The problem at this site is how to cover a patch of greasy helical surface while accommodating the acidic side chains around it, which are costly to take out of water. The target is a carrier domain-containing protein from Streptomyces, and the binder is a helical minibinder of 86 residues. All structures and binding effects here are computed, and would need experiments to confirm them.

Target: MIDADRVLFDGVTGAIRKAKQMNGDPGDYEITPASRLDADLAMDSLDHVAMLVAIEEEFGVIASDEDFALGSVTTVADVMDVVRRLTDVPRH

Starting binder: PSAAERRRANKRVGRQLIRLALELVEAGFSPEEIAEALTDFVEDSLEEGLIDPEVAEELFEELEELARMEEVQDFLNYLADFIMAL

Computed backbone of the complex, before any changes:
Amino acid sequence: MIDADRVLFDGVTGAIRKAKQMNGDPGDYEITPASRLDADLAMDSLDHVAMLVAIEEEFGVIASDEDFALGSVTTVADVMDVVRRLTDVPRH
Amino acid sequence: PSAAERRRANKRVGRQLIRLALELVEAGFSPEEIAEALTDFVEDSLEEGLIDPEVAEELFEELEELARMEEVQDFLNYLADFIMAL
């Protein structure tokens, strides 16, 4: 695996599937970077929180609600962008 | 610390509560047992200054109510809604 976007995509989709599985959804649907969290993946409050927990564990980051503010994080690609920022050390 | 930093810290404790709750559900604990463990975690967080006292008080009240639920999934759904509203 030499593409950071593919690694990031795999990690984020894995976190979403884990969250959905914990919420009783077998999760046999297709997930793409364009998939909308609420509209396409039908994520509820538990799904969102469980996804954030899984992301923090998978990527070793500390997420905040400000990073995932409503209206600015709509798709899987948006989640990937946030995770990318959190894995860069903001020392600049 | 700014108001934004305090809010961020409160929500971080909330996510840690969900992580712990999910682990305890998987281990087969009851709503009462899970609520007790989460209450202890909130008390520790408050003592360490990681959460606002007002938010901790709200959590203590909610956890007492959640401890009386019969179904673990109802516990989780209610807790997640509350955490998202912080």

Binder helix 1 runs past the target's Val49, Val53 and acidic Glu56 and Asp65, while helix 4 lies against target Ser45 and Leu46. Each variant is built on the working design, meaning the best so far, and compared with it. Substitutions always refer to the binder.

With L22S and A80L, predicted binding weakens sharply. Binder Leu22 originally touches the target's Met22, and Ala80 sits against target Ser45 and Leu46. The variant has no reliable placement, so lost nonpolar contact at 22 and crowding at 80 are both just plausible causes.

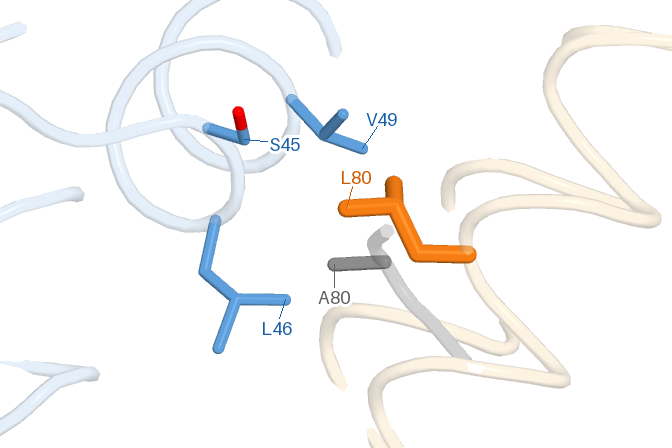
A80L beside target Ser45, Leu46 and Val49, with the old side chain gray, the new one orange and target residues blue. Dashes in these pictures mark polar contacts in a single prediction; the text goes by what most predictions agree on, which may be fewer bonds.

Within the binder, R15Q and A80E greatly decrease predicted affinity, leaving the docking uncertain. Arg15, in helix 1, normally lies on target Leu52, pairs with Glu56 and hydrogen-bonds to the Ala63 backbone. Glutamine cannot make that salt bridge, and Glu80 would bring a charge up against target Leu46.

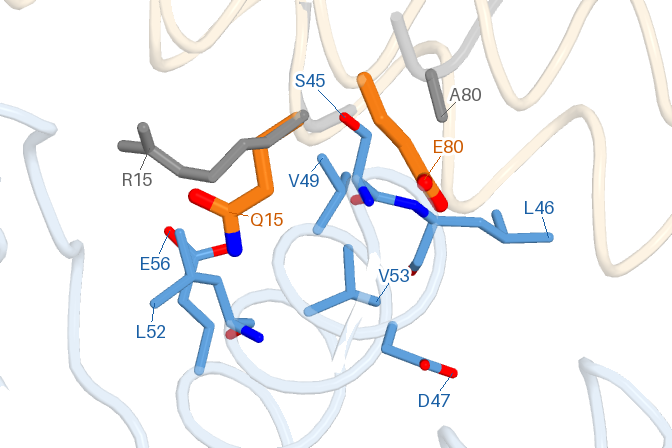
R15Q and A80E laid onto the earlier pose, near target Ser45, Leu46, Leu52 and Glu56.

The binder is next altered by R8V and R15W, and its modelled grip is much loosened. Valine shortens the side chain that meets target Ser64, while tryptophan offers Glu56 bulk without charge. No dependable complex emerges to tell those effects apart.

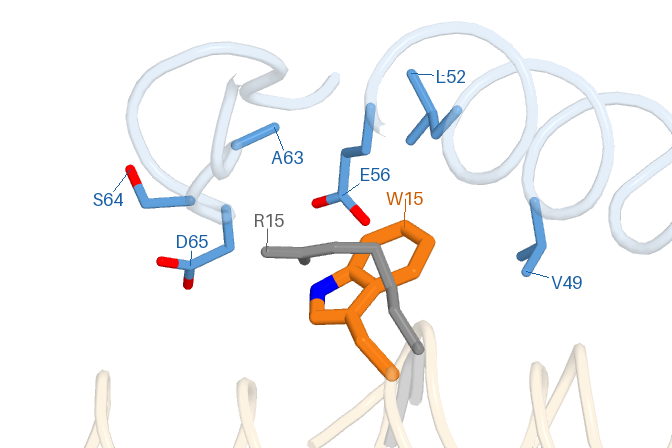
R15W near target Leu52, Glu56 and Ala63.

The variant with R8E and R12Y has higher predicted affinity and becomes the working design. Both helix 1 positions keep their partners, target Ser64 for Glu8 and Ile62 for Tyr12. An aromatic ring may cover isoleucine better than arginine does, but the contacts do not reveal which substitution helps.

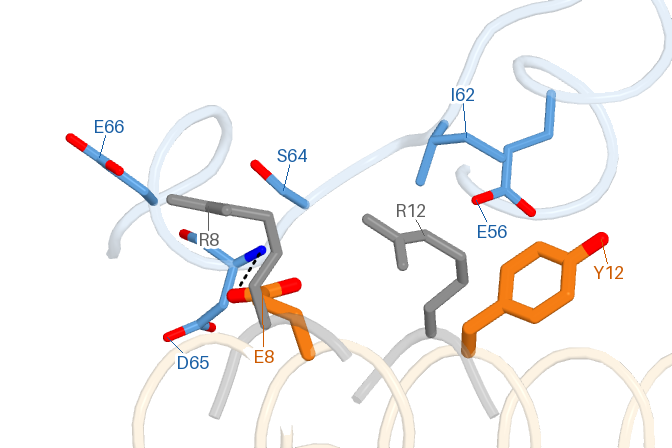
R8E and R12Y near target Ile62, Ser64 and Glu66.

E8R and Q16D render the binder less potent in the prediction. The restored Arg8 only grazes target Ser64, Asp16 loses glutamine's marginal contact with Glu56, and binder Ile18 leaves target Leu46. Adding an acid near Glu56 may contribute, so this does not prove that position 8 prefers glutamate.

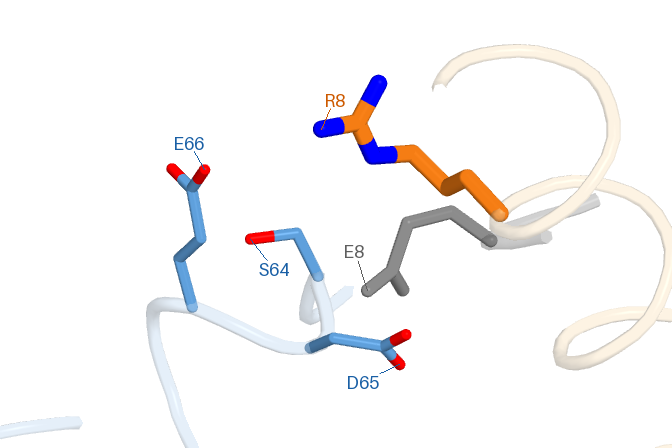
E8R beside target Ser64, Asp65 and Glu66.

A binder carrying A27E and D40R roughly matches the working design in computed binding and is set aside. These positions, in helices 1 and 2, make no lasting target contact before or after, which probably explains the tolerance for new charges.

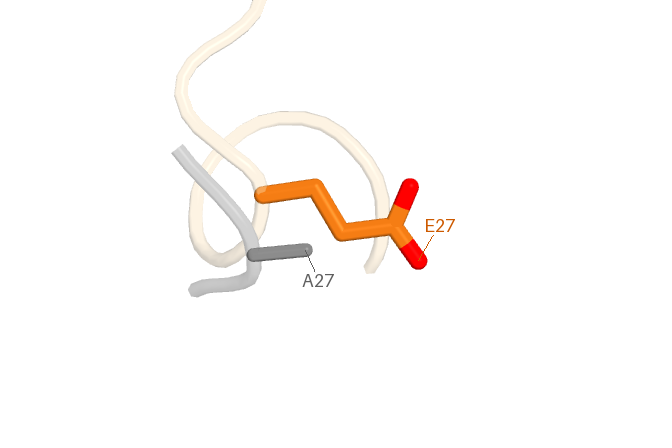
A27E, with no target residue close enough to draw.

With L22M and L50E, predicted binding improves, and both are carried forward. Where leucine reaches only the target's Met22, the longer, flexible methionine also reaches Ala50 and Val53. Binder Glu26 picks up target Met22 too, although Ile18 loses Leu46. Binder position 50, in a loop, stays clear of the target, making the methionine the likelier contributor.

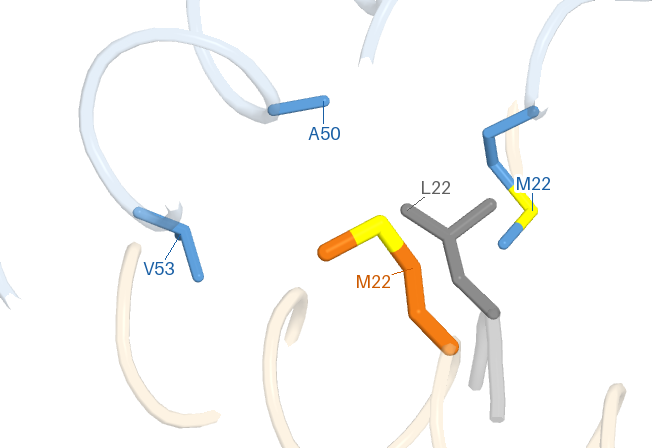
L22M against target Met22, Ala50 and Val53.

Introducing R15E and Q73K decreases predicted affinity steeply, and the binder finds no convincing position. Glu15 would face target Glu56 with a like charge in place of a salt bridge. Lys73, in helix 4, also replaces the amide that hydrogen-bonds to target Asn23.

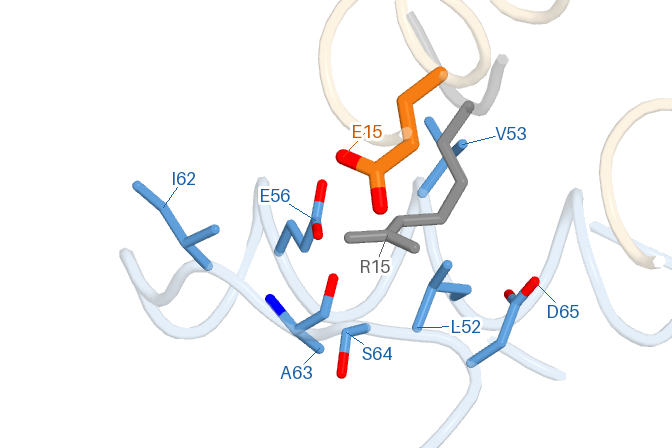
R15E near target Leu52, Glu56 and Ala63.

After N77Q and A80V, the modelled grip is far looser, with no trustworthy docking. Binder Asn77 only brushes target Asn23 and Leu46, whereas Ala80 fits directly against Ser45 and Leu46. Even valine may be too large there, though Gln77 could share the blame.

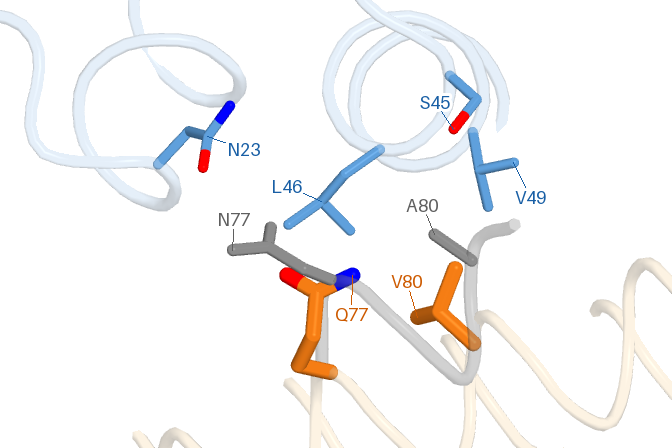
A80V and N77Q near target Asn23, Ser45, Leu46 and Val49.

For the variant with I18M and N77H, predicted affinity is higher, making it the working design. Ile18 touches target Val49 alone, while Met18 spans Leu46, Val49 and Val53. His77 turns a glancing contact into hydrogen bonds with target Asn23 and Asp44, plus contact with Leu46. Either could account for the gain.

Elsewhere, binder Val25 meets target Met22, Gln73 bonds to that residue's backbone, and Glu26 pairs with target Lys18. Binder Glu8 lets go of target Ser64 and Asp65.

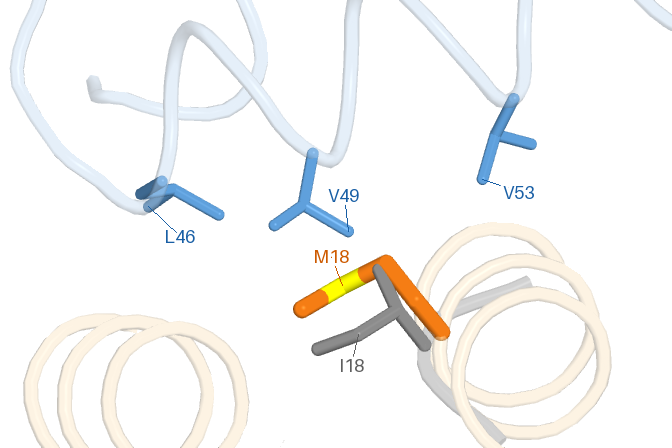
I18M against target Leu46, Val49 and Val53.

A4R, E47A and L59F leave the binder about equally potent in the prediction, and are not retained. Arg4, near the start of helix 1, just reaches target Glu66, which alanine does not. Positions 47 and 59, in helices 2 and 3, remain off the interface.

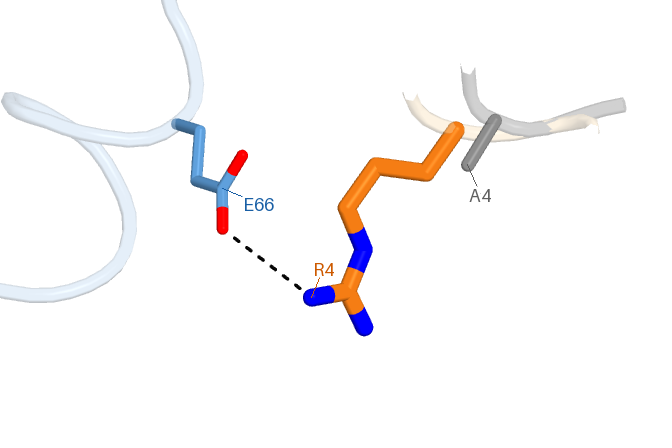
A4R near target Glu66.

Carrying K11L, R19V and E26Q, the binder falls far below the working design in computed binding and has no settled pose. These helix 1 substitutions remove the charges that pair Lys11 with target Asp65 and Glu26 with target Lys18. They also shorten the side chain lying across target Val53 and Glu57. The individual costs cannot be separated.

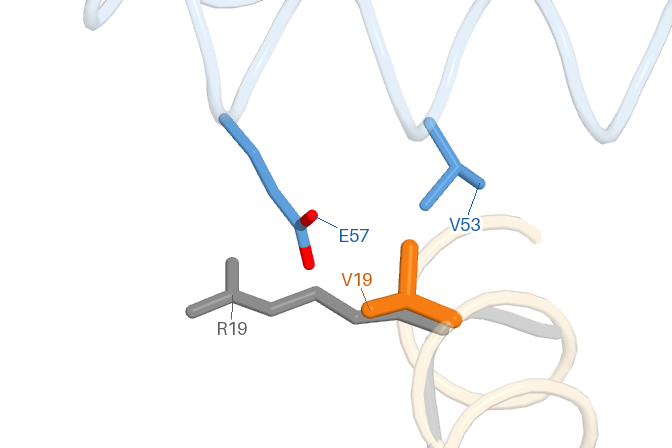
R19V laid onto the earlier pose, beside target Val53 and Glu57.

With R19K, E26R and A80K, predicted binding weakens severely, and placement is again unreliable. Lys19 preserves a charge, but Arg26 would confront target Lys18. Lys80 would push a long, charged chain into alanine's place against target Ser45, Leu46 and Val49. Every larger residue tried at 80 accompanies a major loss, suggesting that room is scarce.

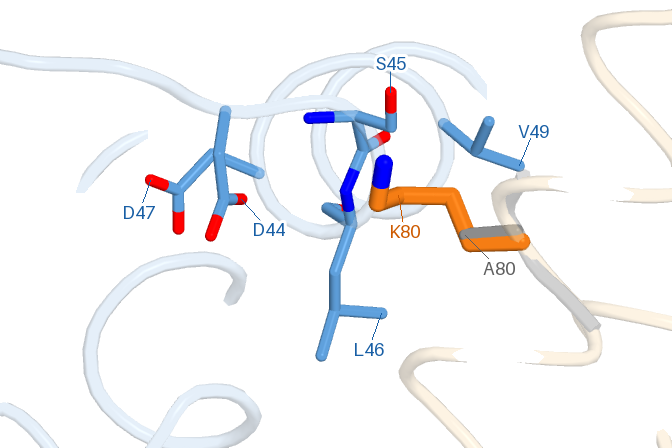
A80K laid onto the earlier pose, near target Ser45, Leu46 and Val49.

In helix 4, I83T and M84Q greatly decrease predicted affinity. Thr83 loses isoleucine's contact with target Val49, and Gln84 keeps Val49 but gives up Ser45. Binder Gln73 also loses its bond to the target Met22 backbone. Polar side chains seem to be poor cover for that valine.

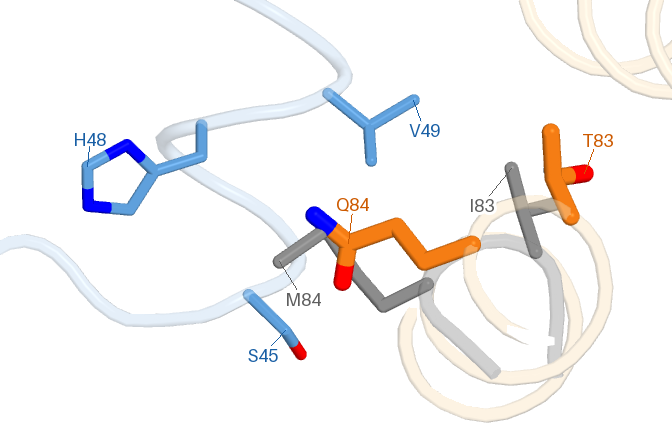
M84Q and I83T near target Ser45, His48 and Val49.

The binder is altered by R15K and M18V, which loosens its modelled grip. Lys15 still pairs with target Glu56 and bonds to the Ala63 backbone, but no longer lies on Leu52. Val18 retains only Val49 of methionine's three target partners. Binder Glu26 loses target Lys18, while Arg19 gains Glu56. This decline is milder than with the other replacements at 15, consistent with the positive charge mattering.

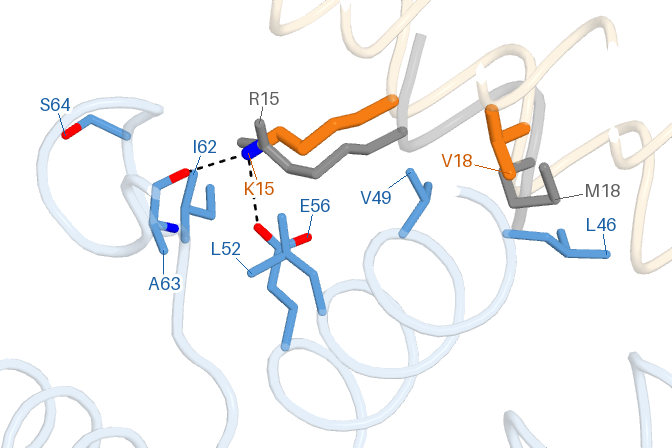
R15K and M18V near target Leu46, Val49, Leu52 and Glu56.

The variant with E8M and R19K has lower predicted affinity. Met8 trades a like-charge approach to target Glu66 for contact with Ile62 and Ser64, and Lys19 keeps Val53 and Glu57 while adding a salt bridge to the latter. Both look favorable locally. Binder Glu26 loses target Lys18 and Gln73 slips off Asn23, but the contacts do not clearly explain the result.

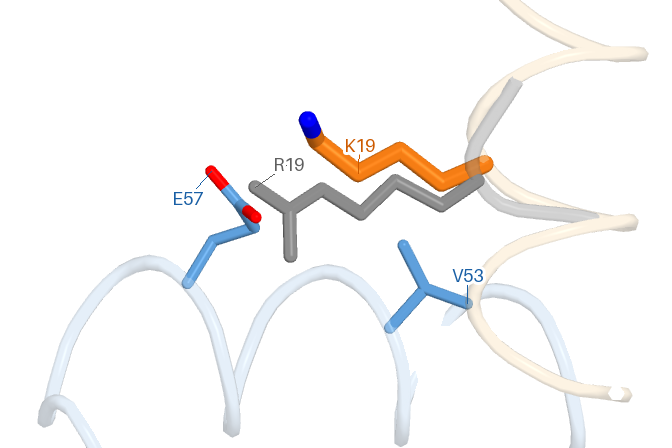
R19K beside target Val53 and Glu57.

A4R, E47A and E64A render the binder more potent in the prediction, and all are kept. Arg4 now forms a salt bridge with target Glu66, while binder positions 47 and 64 make no lasting contact. Binder Arg15 regains the Ala63 backbone, although Ile83 drifts from Val49 and Gln73 from Asn23.

The earlier, neutral variant also has A4R and E47A, with L59F instead of E64A, so the difference traces to helix 3. Removing an acid may help against an acidic target, or Phe59 may have masked a benefit.

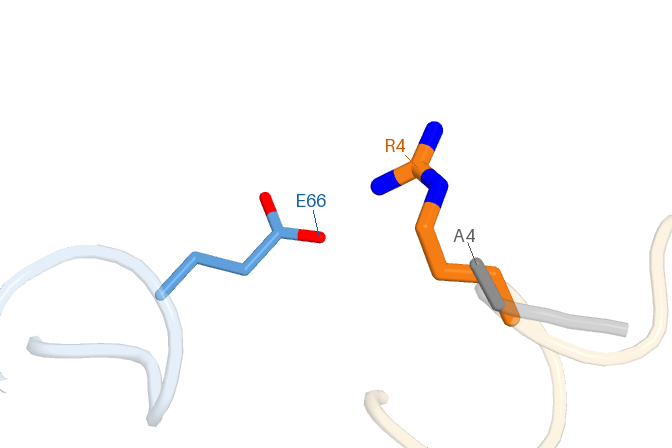
A4R beside target Glu66.

A binder carrying R4K, H77F and I83L substantially underperforms the working design in computed binding. Lys4 keeps the salt bridge to target Glu66, and Leu83 loses only a faint contact with Val49. Phe77, however, cannot reproduce histidine's hydrogen bond to target Asn23 and merely skims Asp44 and Leu46, while binder Ala80 loses Ser45. That makes Phe77 the main suspect, even though binder Gln73 picks up Asn23.

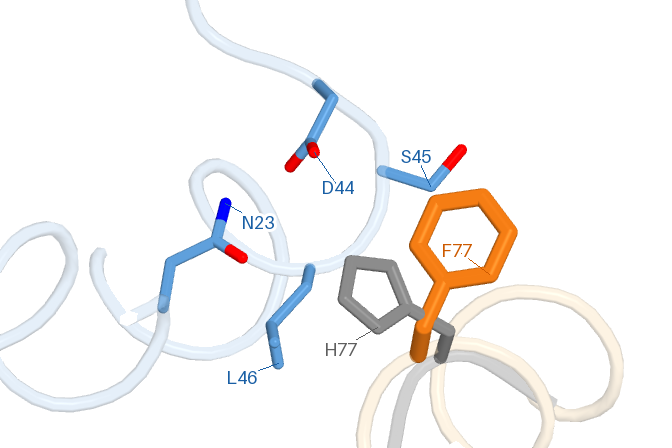
H77F near target Asn23, Asp44 and Leu46.

With R19W, M22Y and E26Q, predicted binding weakens greatly. Trp19 touches target Val53 and adds Glu57, but Tyr22 keeps only target Met22, losing Ala50 and Val53. Gln26 and binder Val25 both leave target Met22, and binder Met18 loses Leu46 and Val53. The rigid rings plausibly disrupt a fit that flexible chains allow.

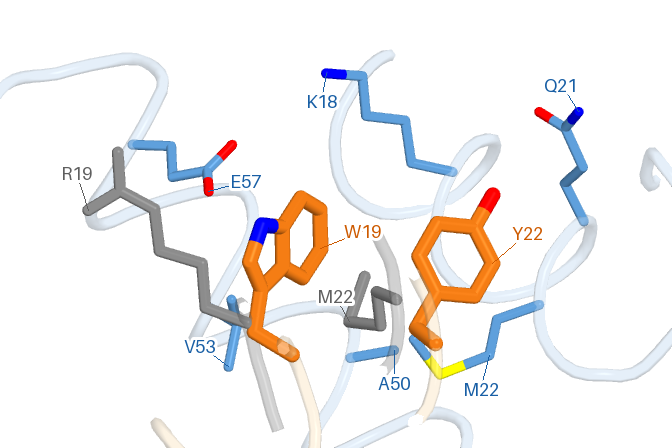
M22Y and R19W near target Met22, Ala50, Val53 and Glu57.

The best design overall is the one produced by A4R, E47A and E64A, which also inherits R8E, R12Y, I18M, L22M, L50E and N77H. It is predicted to bind far better than the start, with a confidently modelled interface.

Final binder: PSARERREANKYVGRQLMRLAMELVEAGFSPEEIAEALTDFVEDSLAEGEIDPEVAEELFEELAELARMEEVQDFLHYLADFIMAL

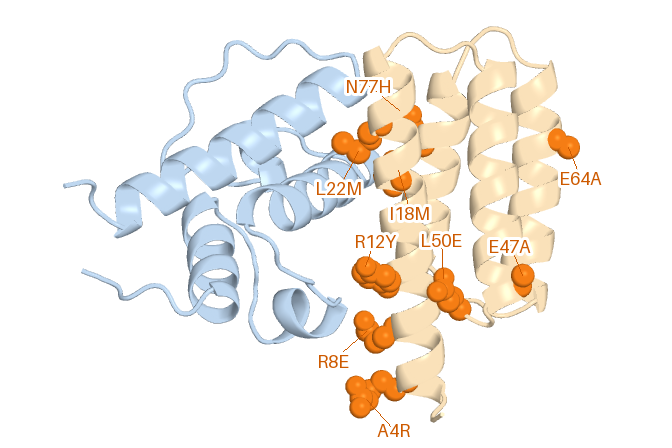
The final complex, with the target pale blue, the binder pale orange and side chains that differ from the start as orange spheres.

Bearing in mind that no substitution is tested alone, the predictions favor flexible nonpolar coverage of the target's Met22, Leu46, Val49, Ala50 and Val53, supplied by methionines at binder positions 18 and 22. In helix 4 they favor a small Ala80, nonpolar residues at 83 and 84, and a hydrogen-bonding ring such as His77 beside target Asn23. Binder Gln73 and Asp81 add hydrogen bonds to the target's Met22 backbone and Ser45.

Along the acidic edge, the favored pattern is Arg15 facing target Glu56, Lys11 facing Asp65 and Arg4 facing Glu66, with binder Tyr12 on Ile62. Binder Arg19 and Glu26 are worth keeping, since every variant that replaces either does worse. The predictions argue against enlarging position 80, removing the positive charge at 15, shortening 18, placing serine or tyrosine at 22, and making 83 and 84 polar.